Client: Which surface of the target, Endonuclease III from Deferribacter, does this nanobody cover?

The target sequence is MLNRLYNILFANYGDLNWWPAETPFEVCIGAILTQNTNWKNVEKAINNMKIKGVLSPKEILNTDLNVLKDLIKPAGFYNQKAERLQIFCNFIMNQLNGDILNLKKYSIHEARDKLLSLKGVGKETADSILLYALDFKIFVVDAYTMRLFRRYGIGYFDNYDKCQDFVHKDFHGELYDYKNFHACIVEICKTYCKKKPLCNICLLKKYCKKVLE

The starting nanobody is QVQLVESGGGSVQAGGSLRLSCAASGNTSSVRVYGWFRQAPGKEREGVAALVVKFGNPYYADSVKGRFTVSLDNAKNTVYLQMNSLKPEDTALYYCAAFQPARPPHYGGPDNNEYWGQGTQVTVSA

Computed backbone of the complex, before any changes:
């Protein structure tokens, strides 16, 4: 079921090349900063941090809190986000010997539990870090995923874990496909399957059951 | 940023043909989807055709399928809507739109990945 949906999306979009970042740590920072904002704002914040030489766990912790808030101000909610970045970087320095990649030494469930224990890191953010930064084969679920699955006629999911479990059971693919399927879902939901959907020209029109309620 | 300028609108008798053009400029290499939309007086704007740029896949509203063709000239950065067998109900203001790529997920209001032209009028007399 899901592989047919992915094949249609892939035939139209190809490789969307997600996540736009130079390092695994930058992916993590992006995942935290993107909460309740748009990606253009996150790019501005990350560029500010790069220009100041602050884009590492050690440098973030050595930066005055008010300076860090100013650097990430474009991303909004910068008081809360600055605190979340410090908590995340303390975790890396104190538990991972300064390297986010050391989280890969744990099982996927242990790594996920460690990330979820951090204030301001929910399931979507944790799974984004696991998939895109650390190459764990775990699917990232979001509101776009649940909306598309309901409207297309795959199923109604009101719970993150149930939706994720369904994808893990039904979707057959490699690490690349996990990343690209998630990206394709977001792409179609921002172009066609919007809150007010453009069903009459949607690339899924021929196959979609249009369960709009 | 992407700028879109439509042309080719006009008046035609039912059964006639028109070709609309949409000249795209600016950051056009990043455009993922071009769309044609129309708005008749007193009606909501509706999608007419879309072209997914990567592989050139066209998609059409049922009301125009078989009569309208969307295409892209990459060399000129121009999107076309060939409109054949025109009917009075095709009378509308026609808009070109460009959609840039989605980015990693966020839930903080509208994304500014859409660009719209000013529109060109098509009038089809019975």
């Amino acid at each position: 079921m899901l592989n047919r949906l992915y094949n249609i999306l892939f035939a139209n979009y190809g490789d969307l090349n997600w996540w736009p970042a130079e390092t695994p740590f930058e992916v993590c920072i992006g995942a935290i900063l993107t909460q309740n904002t748009n990606w253009k704002n996150v790019e501005k914040a990350i560029n500010n941090m790069k220009i100041k030489g602050v884009l590492s766990p050690k440098e973030i912790l050595n930066t005055d809190l008010n300076v860090l808030k100013d650097l990430i101000k474009p991303a909004g909610f910068y008081n809360q986000k600055a605190e979340r970045l410090q908590i995340f970087c303390n975790f890396i320095m104190n538990q991972l010997n300064g390297d986010i990649l050391n989280l890969k030494k744990y099982s996927i469930h242990e790594a996920r539990d460690k990330l979820l224990s951090l204030k301001g890191v929910g399931k979507e953010t944790a799974d984004s870090i696991l998939l895109y930064a650390l190459d764990f084969k775990i699917f990232v679920v979001d509101a776009y995923t649940m909306r598309l699955f309901r409207r297309y006629g795959i199923g109604y999911f009101d719970n993150y874990d149930k939706c994720q479990d369904f994808v893990h059971k039904d979707f057959h693919g490699e690490l690349y496909d996990y990343k690209n399927f998630h990206a394709c879902i977001v792409e179609i939901c921002k172009t066609y399957c919007k809150k007010k959907p453009l069903c009459n020209i949607c690339l899924l029109k021929k196959y979609c059951k249009k369960v709009l309620e | 940023q992407v700028q879109l300028v439509e042309s080719g609108g006009g008046s035609v008798q039912a059964g006639g043909s028109l070709r609309l053009s949409c000249a795209a400029s600016g950051n056009t290499s990043s455009v993922r989807v071009y769309g044609w939309f129309r708005q008749a007086p007193g009606k909501e704007r509706e999608g007419v055709a879309a072209l997914v740029v990567k592989f050139g896949n066209p998609y059409y509203a049922d009301s125009v399928k078989g009569r309208f063709t969307v295409s892209l000239d990459n060399a000129k950065n121009t999107v076309y809507l060939q409109m054949n067998s025109l009917k009075p109900e095709d009378t509308a203001l026609y808009y070109c739109a460009a959609f840039q790529p989605a980015r990693p997920p966020h839930y903080g209001g509208p994304d500014n990945n859409e660009y719209w032209g000013q529109g060109t009028q098509v009038t089809v007399s019975a």

Consultant: CDR2 lies against the target's N-terminal helix around N12, the framework meets its C-terminal loop around I201, and CDR3 stretches across its W18, W39, Y144 and K190. Numbering is sequential along each chain, with no antibody scheme. All structures and outcomes are computed, not measured: each effect comes from comparing predicted interfaces.

Client: With the start as our working design, what does D111K do?

Consultant: It is expected to hurt badly. D111 in CDR3 forms a salt bridge with the target's K190, whereas the mutant has no reliable predicted placement. Putting one positive charge beside another is the likely problem.

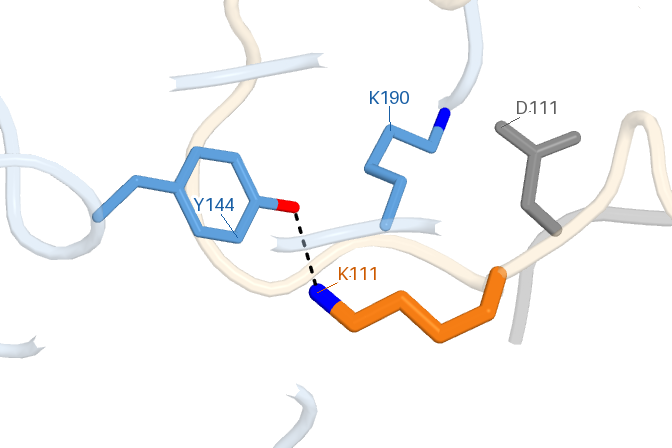
D111K beside target Y144 and K190, with the old side chain gray, the new one orange and target residues blue. Here and below, any dashes link polar atoms that lie close in one sampled model; the text counts only contacts that most of the models share.

Client: What about A50D/V52T/P105Y?

Consultant: This candidate is predicted to destabilize the complex greatly. In CDR2, D50 adds a hydrogen bond to target Y192, while T52 loses valine's contact with target Y13. In CDR3, P105 rests against the target's W18 and H182 and makes a backbone hydrogen bond to its T34; tyrosine instead meets its Y144 and K190. The loop may fit less well, but no single mutation can be blamed.

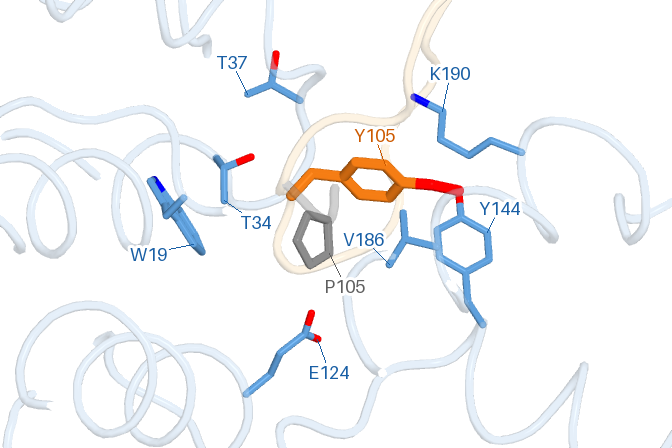
P105Y among target W19, T34, Y144 and K190.

Client: And V52A/Y59W/A102P?

Consultant: These are expected to hurt severely, leaving no trustworthy pose. Originally, V52 and Y59 both touch target N12, and the backbone of A102 hydrogen-bonds to target E187. Proline has no amide hydrogen to donate, which could matter, though the CDR2 mutations may also contribute.

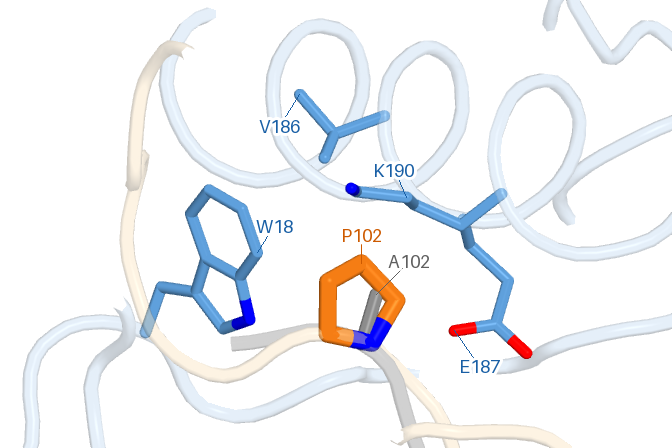
A102P near target W18, V186, E187 and K190.

Client: How does Y107V fare?

Consultant: It is expected to help, and joins the working design. The CDR3 tyrosine hydrogen-bonds to the target's D142 and A143 backbone and leans on its Y144, while valine only grazes target N36, T37 and Y144. These contacts do not explain the gain.

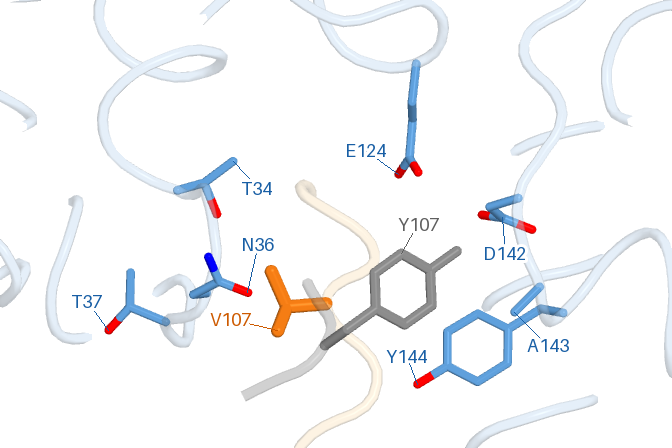
Y107V with target N36, T37, D142, A143 and Y144.

Client: What happens with G109E/D111Q/Y115W?

Consultant: The combination is predicted to destabilize the complex sharply. Beforehand, G109 and Y115 merely brush the target, while D111 pairs with its K190. The candidate cannot be placed with confidence, so the responsible CDR3 mutation is unclear.

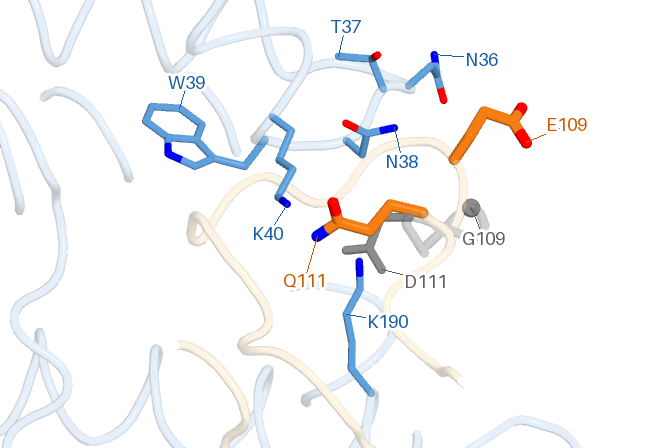
G109E and D111Q near target T37, N38, K40 and K190.

Client: What does R103F do?

Consultant: It is predicted to stabilize the complex and is carried forward. R103 in CDR3 touches the target's W39 and forms a salt bridge with its E43. Phenylalanine gives up that bridge but nestles against target W18, P20 and W39. This patch of rings probably suits an aromatic, nonpolar partner better than a charged one.

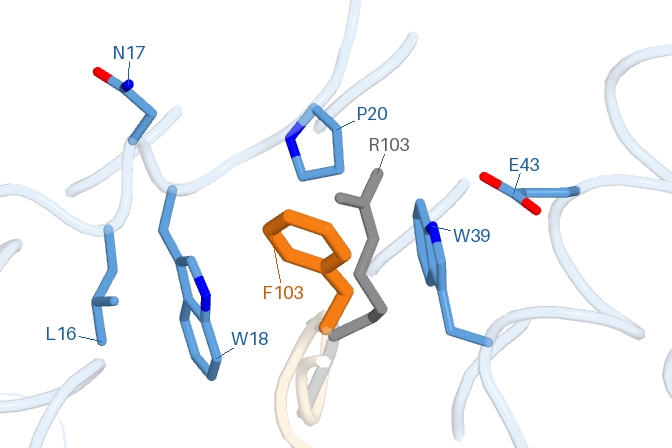
R103F with target W18, P20, W39 and E43.

Client: How about Y59I in CDR2?

Consultant: That is expected to hurt a great deal. Y59 hydrogen-bonds to the target's N12 and lies against both that residue and its L203. Isoleucine reaches only target I201, C202 and L203, and the binder's V52 and N57 also lose contacts with the N-terminal helix. Tyrosine's length and hydroxyl seem to hold CDR2 against that helix.

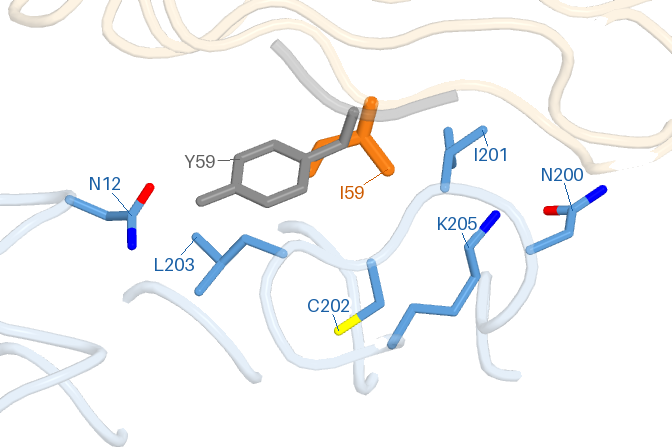
Y59I with target N12, I201, C202 and L203.

Client: And N57K/Y59N/D111E?

Consultant: Together they are predicted to destabilize the complex. Binder positions 57 and 59 both lose their hydrogen bonds to target N12. E111 still touches target K190, but trades the salt bridge for a hydrogen bond to target Y144. A looser hold on the N-terminal helix is a plausible cause, though this candidate cannot isolate it.

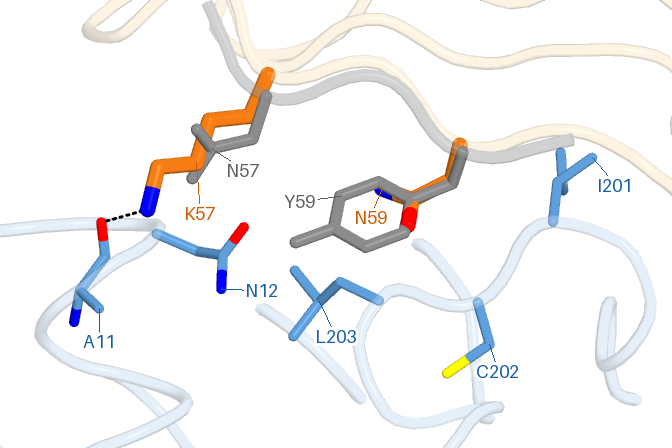
Y59N and N57K near target A11, N12 and L203.

Client: What comes of H106N?

Consultant: Predicted stability is about the same, so the working design keeps histidine. Both CDR3 residues hydrogen-bond to the backbone of target T37. Asparagine also bonds to target K190, while a backbone bond to target Y144 disappears, perhaps an even exchange.

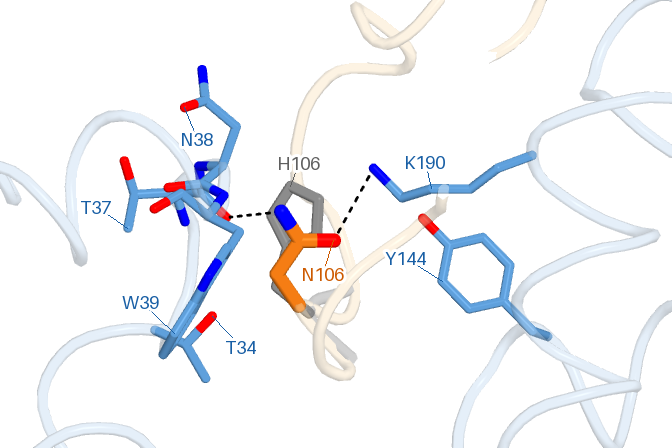
H106N among target T34, T37, Y144 and K190.

Client: What about Q100L/V107G/G109Y?

Consultant: This set is expected to help, and all three CDR3 mutations enter the working design. Position 100 skims target E187 either way, and G107 loses valine's contact with target A143. Y109 lies against target T37 and N38, where glycine has no lasting contact. That added packing may contribute, but the credit belongs to the set.

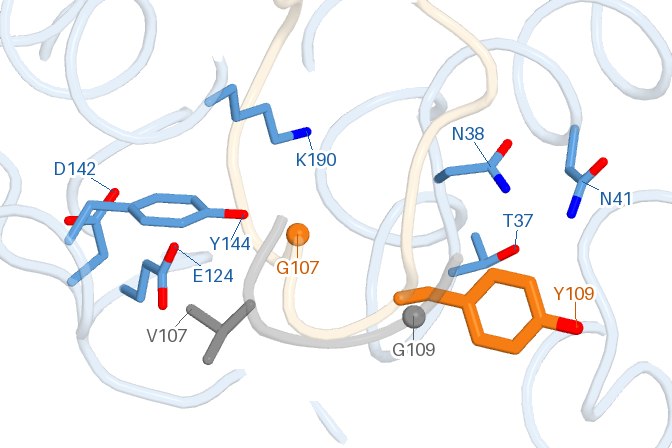
V107G and G109Y with target T37, N38, D142 and Y144.

Client: What does G107D do from there?

Consultant: Little change is expected, and glycine stays. Aspartate gains a salt bridge with the target's R147 and touches its A143 and Y144. However, the binder's A102, P104 and N112 lose contacts, which may offset those gains.

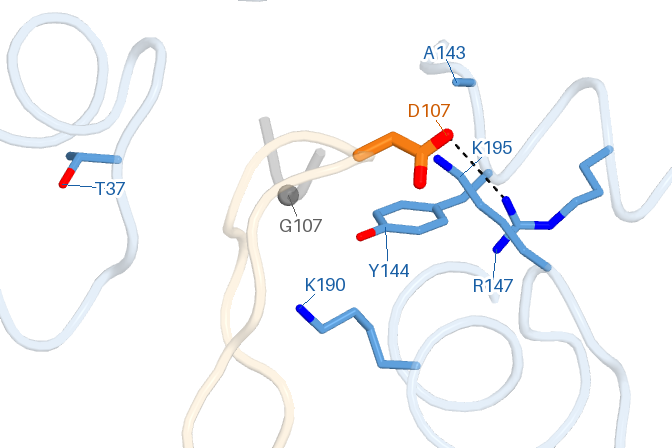
G107D near target A143, Y144 and R147.

Client: And A102K?

Consultant: It is predicted to destabilize the complex strongly. A102 tucks against target V186, E187 and K190, with a backbone hydrogen bond to that glutamate. Lysine keeps only a glancing contact with target K190. The site probably lacks room for a long side chain, especially a positive one beside another lysine.

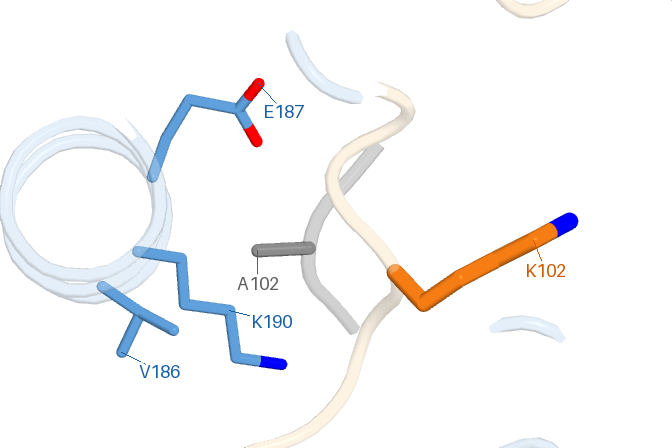
A102K beside target V186, E187 and K190.

Client: How does Y59W do alone?

Consultant: By itself it is expected to hurt badly, and no dependable pose emerges. Tryptophan is bulkier and lacks tyrosine's hydroxyl, so it presumably cannot reproduce the fit between target N12 and L203. Being aromatic appears insufficient here.

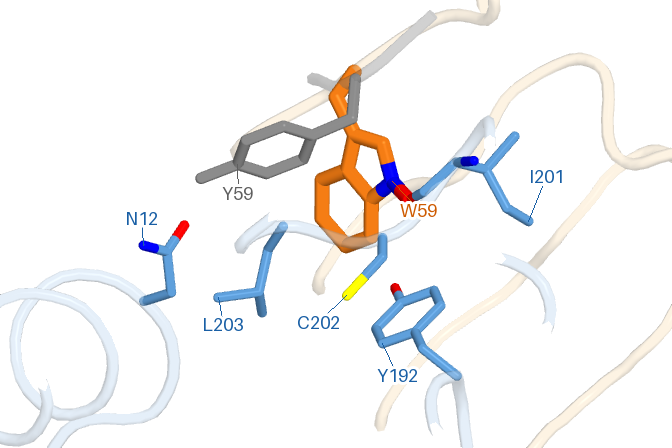
Y59W with target N12, Y192, I201 and L203.

Client: What about D111Y?

Consultant: The prediction is essentially unchanged, so aspartate remains. Tyrosine loses the salt bridge but lies against target N38 and K190, making a backbone hydrogen bond to the latter. The negative charge thus looks replaceable, which fits repulsion as the trouble with D111K.

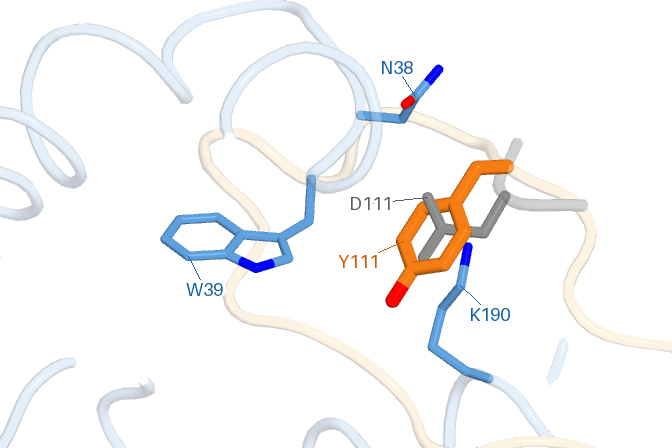
D111Y near target N38, W39 and K190.

Client: And Y109F?

Consultant: It is expected neither to help nor to hurt, and tyrosine is retained. The ring shifts from target T37 and N38 to target N36 and T37, suggesting that the hydroxyl is dispensable.

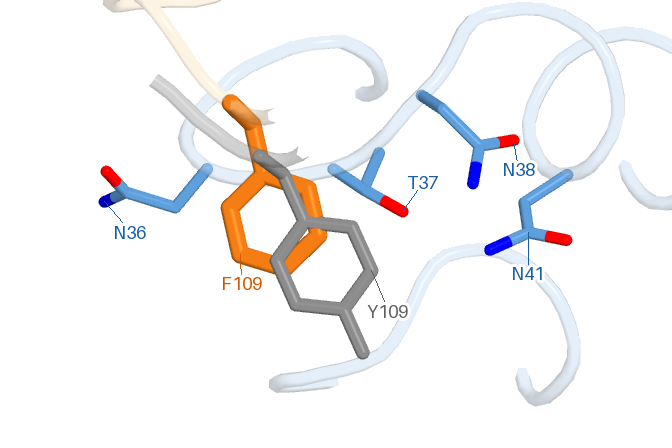
Y109F beside target N36, T37 and N38.

Client: What happens with V52N?

Consultant: This mutation is predicted to destabilize the complex. Valine sits against target N12 and Y13; asparagine replaces that packing with a hydrogen bond to the backbone of target N12. The binder's N57 also loses its bond to target A11, and Y59 its packing against target N12. A polar group here seems to unsettle its CDR2 neighbours.

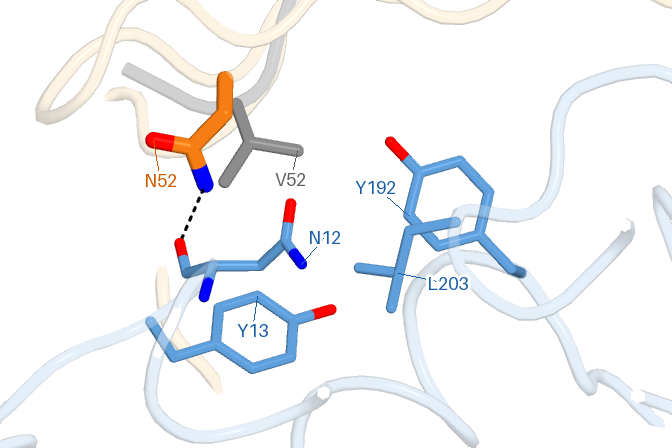
V52N with target N12, Y13, Y192 and L203.

Client: How does H106Q fare?

Consultant: No appreciable effect is predicted, so histidine stays. In the working design, H106 rests on target T34 and Q35, while glutamine only brushes target T34 and T37. That packing apparently contributes little.

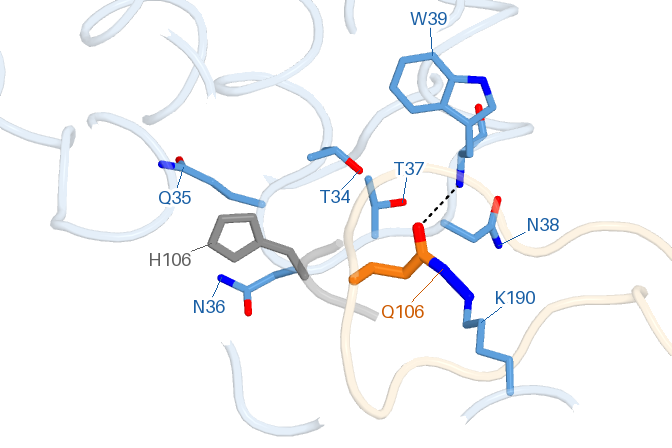
H106Q among target T34, Q35 and T37.

Client: Which design ranks best overall?

Consultant: The one carrying Q100L/R103F/Y107G/G109Y relative to the start, which is predicted to form a far more stable complex.

Its sequence is QVQLVESGGGSVQAGGSLRLSCAASGNTSSVRVYGWFRQAPGKEREGVAALVVKFGNPYYADSVKGRFTVSLDNAKNTVYLQMNSLKPEDTALYYCAAFLPAFPPHGGYPDNNEYWGQGTQVTVSA

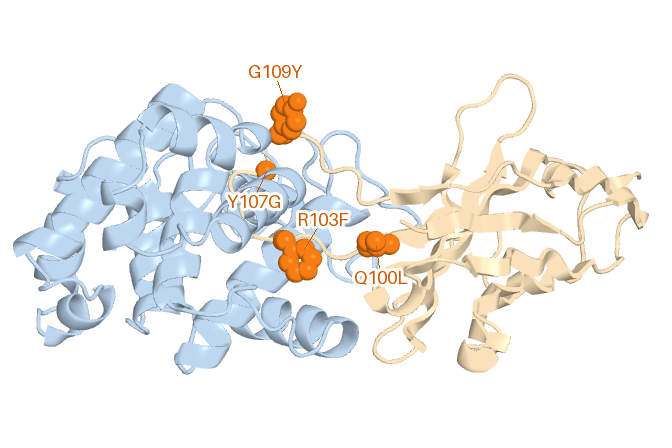
The whole final complex, with the target pale blue, the binder pale orange and side chains that differ from the start as orange spheres.

Client: So what does this target want from a binder?

Consultant: The predictions favor a CDR2 held against the target's N-terminal helix, with nonpolar valine at 52 and with asparagine at 57 and tyrosine at 59 hydrogen-bonding to target N12. In CDR3, they favor small alanine at 102 against target V186, E187 and K190, then phenylalanine at 103 on target P20 and W39. The binder's P104 and P105 cover adjoining aromatic residues, though neither is varied alone.

Binder position 109 accepts tyrosine or phenylalanine, 111 accepts aspartate or tyrosine, and 106 tolerates several polar side chains. At 107, the favored designs carry something smaller than tyrosine. The predictions argue against lysine at 102 or 111 beside target K190, asparagine at 52, and isoleucine or tryptophan at 59.